The target was a DUF6922 domain-containing protein from delta proteobacterium NaphS2, possibly just one domain of the full protein. Its site was a mostly helical surface with both hydrophobic and charged side chains, and the binder was a 124-residue nanobody.

Target sequence: MSKRVDVKSIFEPALFWDAQDIDPKRHSQYIIARVLDYGDEKDLRRLREMYSDSHLLEVVQNRRGLLPMTRRFWTLYFGVSSKESR

Starting nanobody: QVQLVESGGGLVQAGGSLKVSCAASGRTFSRYNMAWFRQAPGKEREFVSGIVSDGFEFYADSVKGRFTISRDNTKNTVSLQMDSLKPEDTAVYYCAATKRLRAIWDPDEGDTYWGQGTQVTVSS

Folding the sequences together gives this model.
Amino acid sequence: MSKRVDVKSIFEPALFWDAQDIDPKRHSQYIIARVLDYGDEKDLRRLREMYSDSHLLEVVQNRRGLLPMTRRFWTLYFGVSSKESR
Amino acid sequence: QVQLVESGGGLVQAGGSLKVSCAASGRTFSRYNMAWFRQAPGKEREFVSGIVSDGFEFYADSVKGRFTISRDNTKNTVSLQMDSLKPEDTAVYYCAATKRLRAIWDPDEGDTYWGQGTQVTVSS
């Protein structure tokens, strides 16, 4: 099998404890949600290299099952930035 | 490993101001997200304010407009300026550090470093 981009080599592997064979295109919402719930600055940086901020915000706003406060945190972080404050 | 030491607590009259500070030791302070939590007697610990490693600030609704968080990566400190203090602000204030972004608001026990706390008492 030819070498493929391994999502667990891009991000902290512990983020994806419950999945195998993660495909960045097919499983984008799963990956995004895990990084938003559990990720650090390095994980976020890599996430933003793979997906647009608008895509991340769509997941923030629409995905059920996020941890408490995840939606509020990222809505403020990404949504408020559209006002060019701070 | 990060060690955190709070300072600046004390007794102040309602309507007054106080600044608490948190000094961090350890490498890579600039990569940590920092937060202040507080705990009053008989109550659960609650989020007060947080500051992301990039400078983005968060405030609990109860302190927004009265408290200002800041960080100084050259001195490895985070500070909380508390204005218009109320007796309800009386608590032990704890500094917290975490690399997880969301955990600023809702820290996981195993991924957060905590200081020992500094007492703030607001008299009526």

Numbering runs sequentially along each chain and follows no antibody scheme. All structures and effects on binding here were computed from predictions of the interface, and none was measured.

The site covered two stretches of the target, roughly L36 to L44 and L67 to Y77. The nanobody's CDR2 lay against target F73, L76 and Y77, its CDR3 reached both stretches, and its framework residue D61 formed a salt bridge with target R72. Each variant was built on the current lead, initially this starting design.

The first variant was L to G at position 101, in CDR3, and with it included, the binder was predicted to underperform the current lead by a wide margin. L101 had made a backbone-to-backbone hydrogen bond with target G39 while resting against D40, L44, F73 and W74. The glycine version could not be placed reliably. Glycine keeps the backbone groups, so the likely problems were the missing hydrophobic side chain and a floppier loop.

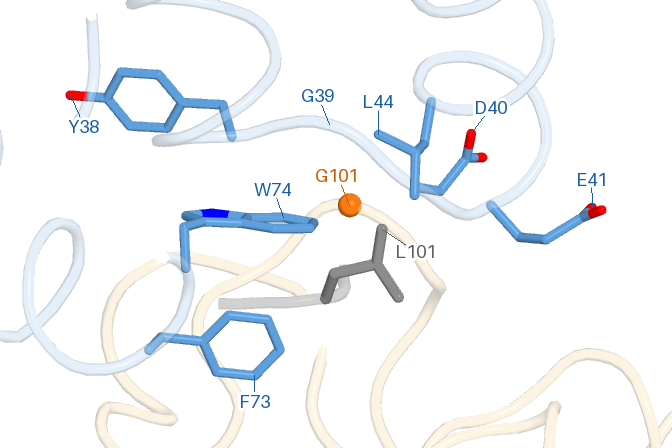
L to G at position 101, laid onto the earlier pose near target G39, L44, F73 and W74, with the old side chain gray, the new one orange and target residues blue. Only one of the repeated predictions is pictured each time, with dashes for its possible hydrogen bonds; the text goes by what most predictions agree on, which may be fewer bonds.

Next came R to I at position 31, in CDR1, with F to I at position 58, in CDR2: predicted binding went down. Binder R31 had only grazed target E41, whereas F58 had lain against F73 and L76. No dependable pose emerged. Losing the flat ring was a plausible cause, but the two replacements could not be separated.

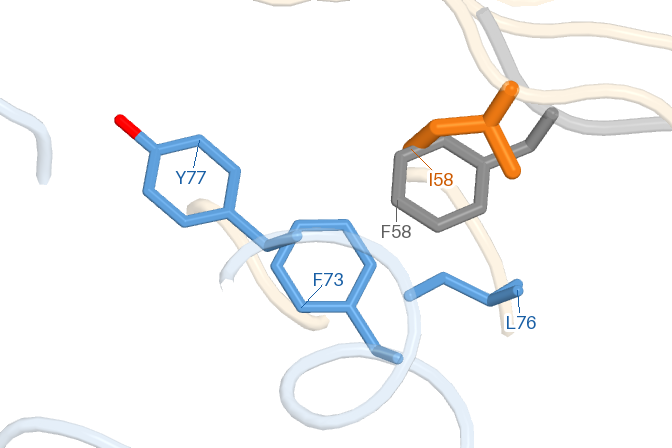
F to I at position 58, beside target F73, L76 and Y77.

The variant with F to W at position 58 showed a gain in predicted affinity and became the current lead. The larger ring met target M69 and F73, where phenylalanine had met F73 and L76. Binder V52 and F56 also reached F73, and R100 gained a hydrogen bond to the backbone of target D37. In exchange, binder L101 lost F73, and R102 lost L67 and the P68 backbone. The benefit may have come from CDR2 closing more fully around F73.

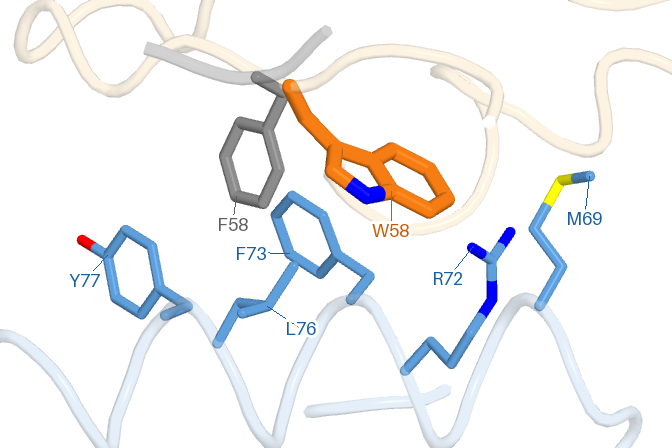
F to W at position 58, with target M69, R72, F73, L76 and Y77.

For V to M at position 52, in CDR2, predicted binding was lower. Methionine kept valine's contact with target F73 and extended to Y77, and binder L101 settled against G39, but R100 lost its hydrogen bond to the target D37 backbone. The longer, more flexible side chain may have nudged the neighbouring loops out of their better arrangement.

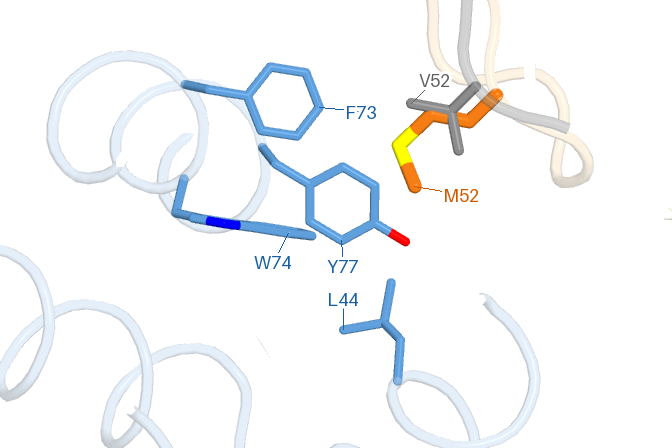
V to M at position 52, among target L44, F73, W74 and Y77.

R to K at position 102, in CDR3, left the modelled hold on the target about as it was, and the lead was unchanged. Both side chains leaned against target D37. A long, positively charged residue seemed sufficient beside that acid, with no evident need for arginine's guanidinium group.

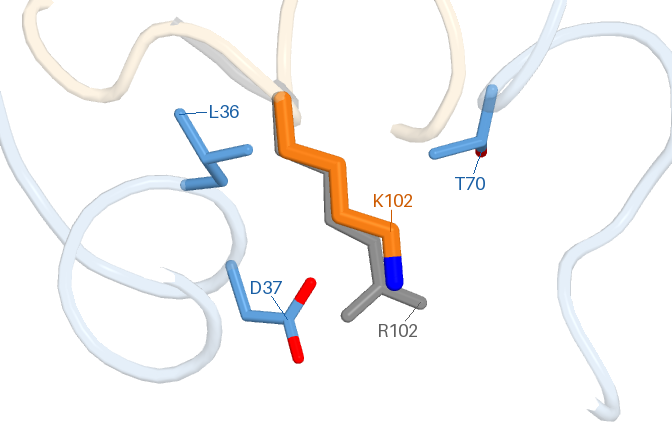
R to K at position 102, near target L36, D37 and T70.

The computed binding call for D to A at position 54, in CDR2, was a large loss. The aspartate had hydrogen-bonded to target Y77, which an alanine side chain cannot do, and binder V52 also slipped off F73. New interactions did appear: the A54 backbone bonded to target E41, binder L101 touched E41, and R102 formed a salt bridge with D37. They did not compensate, suggesting that the bond to the tyrosine helped position CDR2.

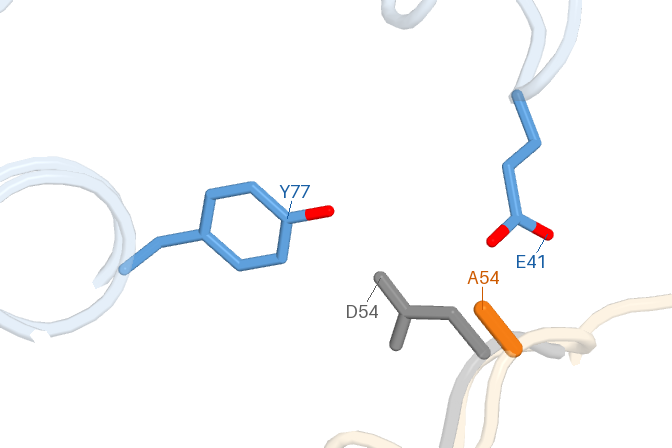
D to A at position 54, next to target E41 and Y77.

With F to G at position 56, in CDR2, and R to K at position 100, in CDR3, the binder was expected to fall far short of the current lead. F56 had covered target F73, L76 and Y77, while R100 had bonded to the D37 backbone and lain against Y38. The resulting pose was too uncertain to read. Glycine removed a whole aromatic surface and lysine offered fewer hydrogen-bonding options, so either could have contributed.

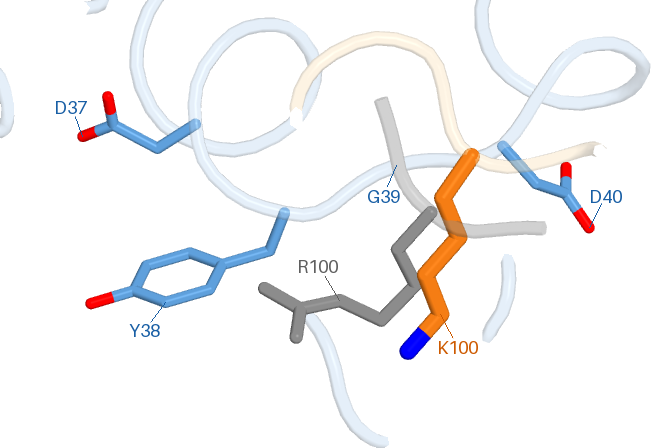
R to K at position 100, alongside target D37, Y38, G39 and D40.

D to W at position 54 together with F to K at position 56 sent predicted binding sharply down. Again the complex could not be modelled with confidence. The pair replaced the hydrogen-bond partner of target Y77 with a bulky ring and put a charge where phenylalanine had covered F73, L76 and Y77. Both looked chemically unfavorable, though their shares of the loss were unknown.

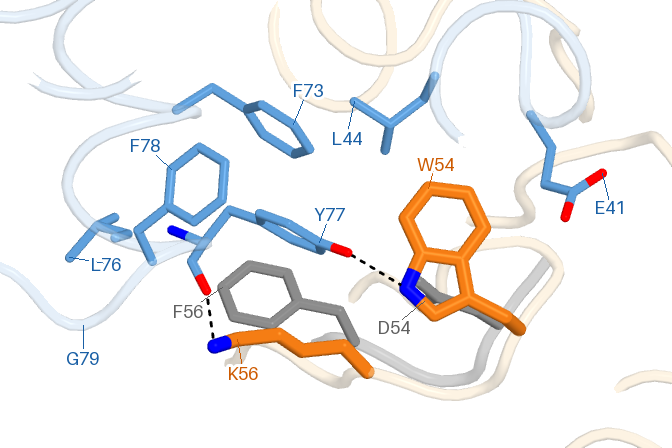
D to W at position 54 and F to K at position 56, with target residues including E41, F73, L76 and Y77.

The variant with W to F at position 105, in CDR3, came out with a large loss in predicted affinity. In the current lead, this tryptophan sat against target M69, T70, F73 and W74 and hydrogen-bonded to T70. Phenylalanine gave no trustworthy pose. It is smaller and lacks the indole NH, so aromatic character alone was apparently not enough.

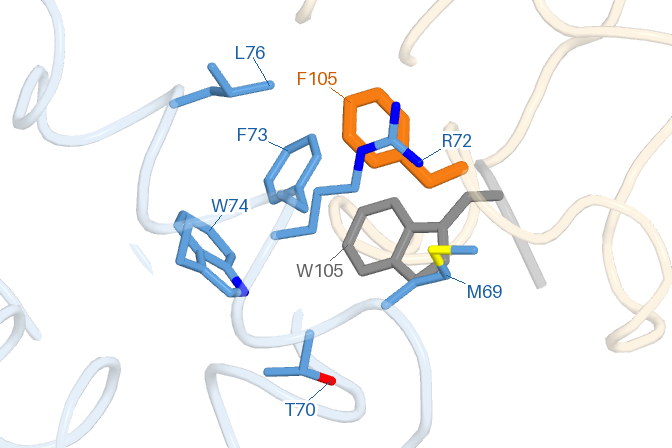
W to F at position 105, by target M69, T70, F73 and W74.

For L to I at position 101, computed binding was higher, and this variant became the current lead, carrying W58 with it. Isoleucine kept the backbone hydrogen bond to target G39 and the contacts with D40, L44 and W74, and it recovered the contact with F73. The two side chains are the same size, so branching closer to the backbone probably gave a better fit.

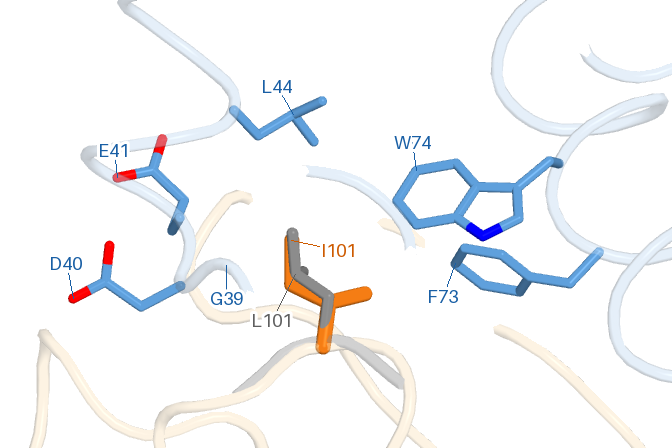
L to I at position 101, with target G39, D40, L44, F73 and W74.

D to K at position 106, in CDR3, left the predicted hold much looser. The aspartate had merely brushed target L67, the lysine found no consistent partner, and binder framework residue F47 lost its contact with target M69. Those small changes did not explain so large a drop. Reversing the charge might have disturbed the loop next to binder W105.

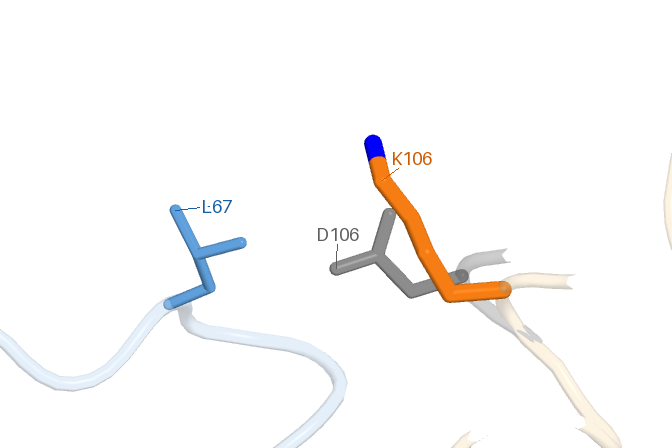
D to K at position 106, near target L67.

The call for F to L at position 56 combined with I to M at position 101 was a large predicted loss. Binder L56 still met target F73 and Y77 but no longer reached L76. Binder M101 kept the backbone bond to G39 and picked up E41 and Y77, while losing F73. Both positions stayed hydrophobic, which suggested that shape mattered, although neither replacement was tested alone.

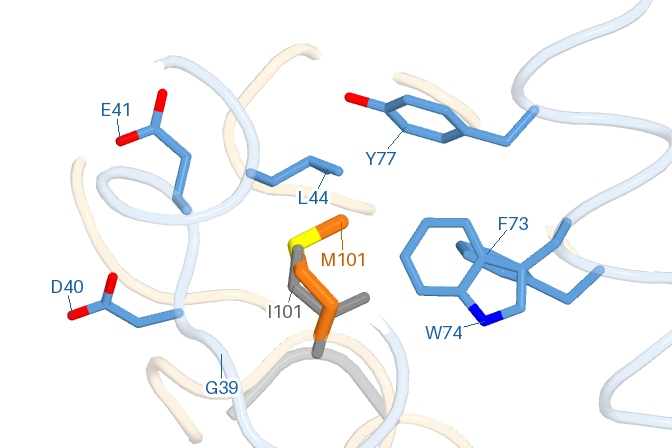
I to M at position 101, with target residues including G39, E41, F73, W74 and Y77.

With S to A at position 53, in CDR2, and W to F at position 58, the binder was predicted to outbind the current lead, and this variant took its place. Alanine rested against target E41, which serine had only skimmed. The restored phenylalanine met M69, R72, F73 and L76, just as tryptophan had by this stage. The backbone of binder Y59 gained a hydrogen bond to target R72, and I101 reached E41. The gain belonged to the pair, and it did not show that phenylalanine alone beat tryptophan.

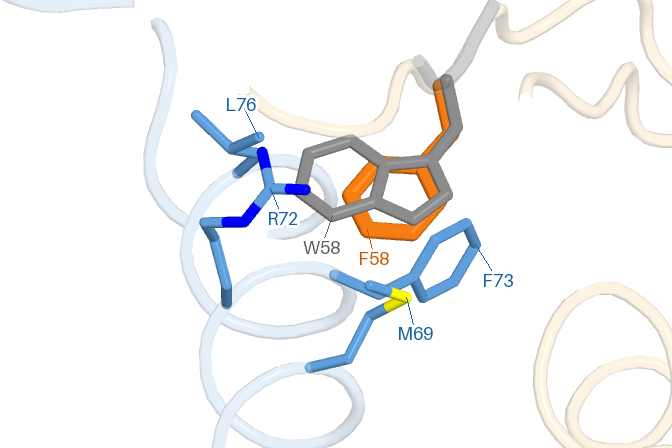
W to F at position 58, against target M69, R72, F73 and L76.

F to Y at position 58 kept predicted binding essentially flat, so F58 stayed. Tyrosine preserved the ring contacts and added hydrogen bonds to the backbone of target M69 and F73. Those bonds may only have repaid the cost of taking a hydroxyl group out of water.

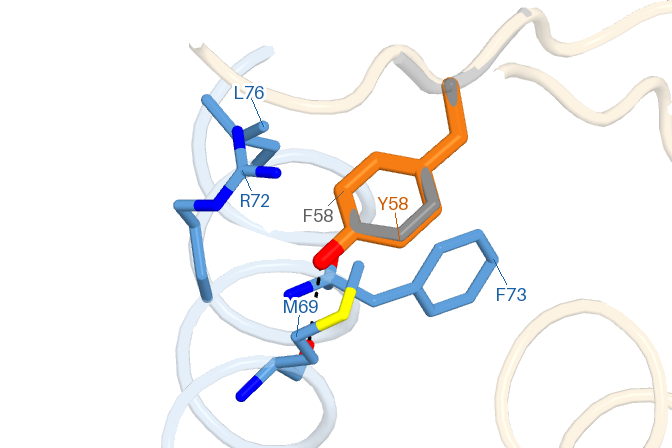
F to Y at position 58, with target M69, R72, F73 and L76.

The variant with F to L at position 58 showed a large loss in computed affinity. Leucine retained only target F73, and the pose moved. Binder F47 came off M69 and F56 came off F73. Binder R102 gained interactions with target P68 and T70, and D54 moved away from the like-charged E41, but these did not make up the difference. A broad ring at position 58 appeared to hold the surrounding contacts in place.

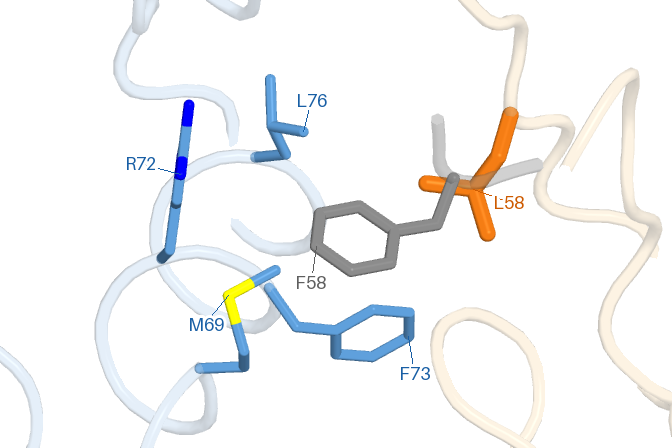
F to L at position 58, beside target M69, R72, F73 and L76.

For R to I at position 31 with F to P at position 58, predicted binding was far lower. Isoleucine removed a positive charge near target K42 but made no lasting contact, and proline hardly reached L76. The nanobody shifted, with its F47 leaving M69 and its V52 leaving F73, while its R102 found target D37, L67 and P68. This resembled the leucine result and fitted a need for the ring, though an effect from position 31 could not be excluded.

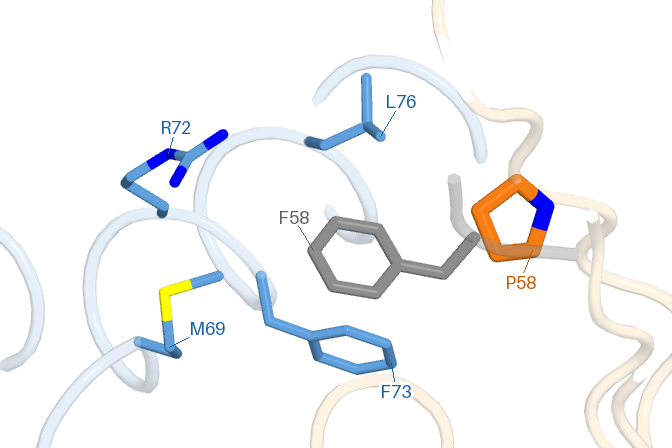
F to P at position 58, near target M69, R72, F73 and L76.

The best design overall carried S to A at position 53 and L to I at position 101, with position 58 back at its original phenylalanine. It had a confidently modelled interface and was predicted to bind far better than the start.

Final nanobody: QVQLVESGGGLVQAGGSLKVSCAASGRTFSRYNMAWFRQAPGKEREFVSGIVADGFEFYADSVKGRFTISRDNTKNTVSLQMDSLKPEDTAVYYCAATKRIRAIWDPDEGDTYWGQGTQVTVSS

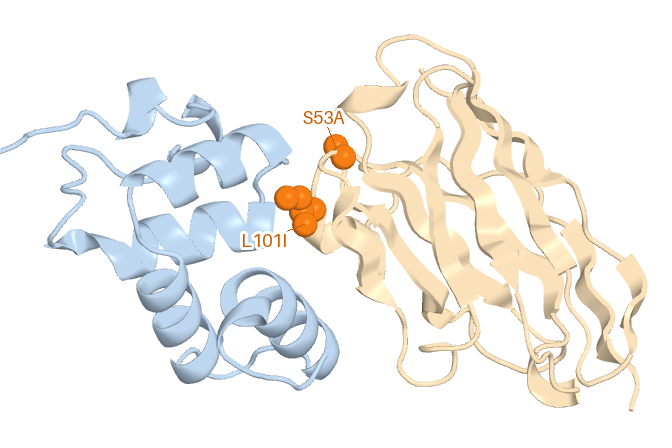
The whole final complex, target in pale blue and binder in pale orange, with side chains that differ from the start as orange spheres.

The predictions favored a binder that surrounded target F73 and its hydrophobic neighbours with closely fitting side chains. On the binder, that meant an aromatic ring at position 58, tryptophan at 105, isoleucine at 101 and a compact valine at 52. Phenylalanine at 56 and alanine at 53 also belonged to the best design, though both were only tested in paired replacements.

Around that core, the models favored binder D54 bonding to target Y77, and either arginine or lysine at 102 beside target D37. The best design also kept the backbone bond from binder position 101 to target G39, the bond from binder R100 to the D37 backbone, and the salt bridge from binder D61 to target R72. The changes to avoid, by these predictions, were stripping the side chain at 101, dropping the ring at 58, shrinking W105, lengthening V52, removing the acid at 54 and reversing the charge at 106. Extra hydrogen bonds or contacts did not by themselves bring better predicted binding.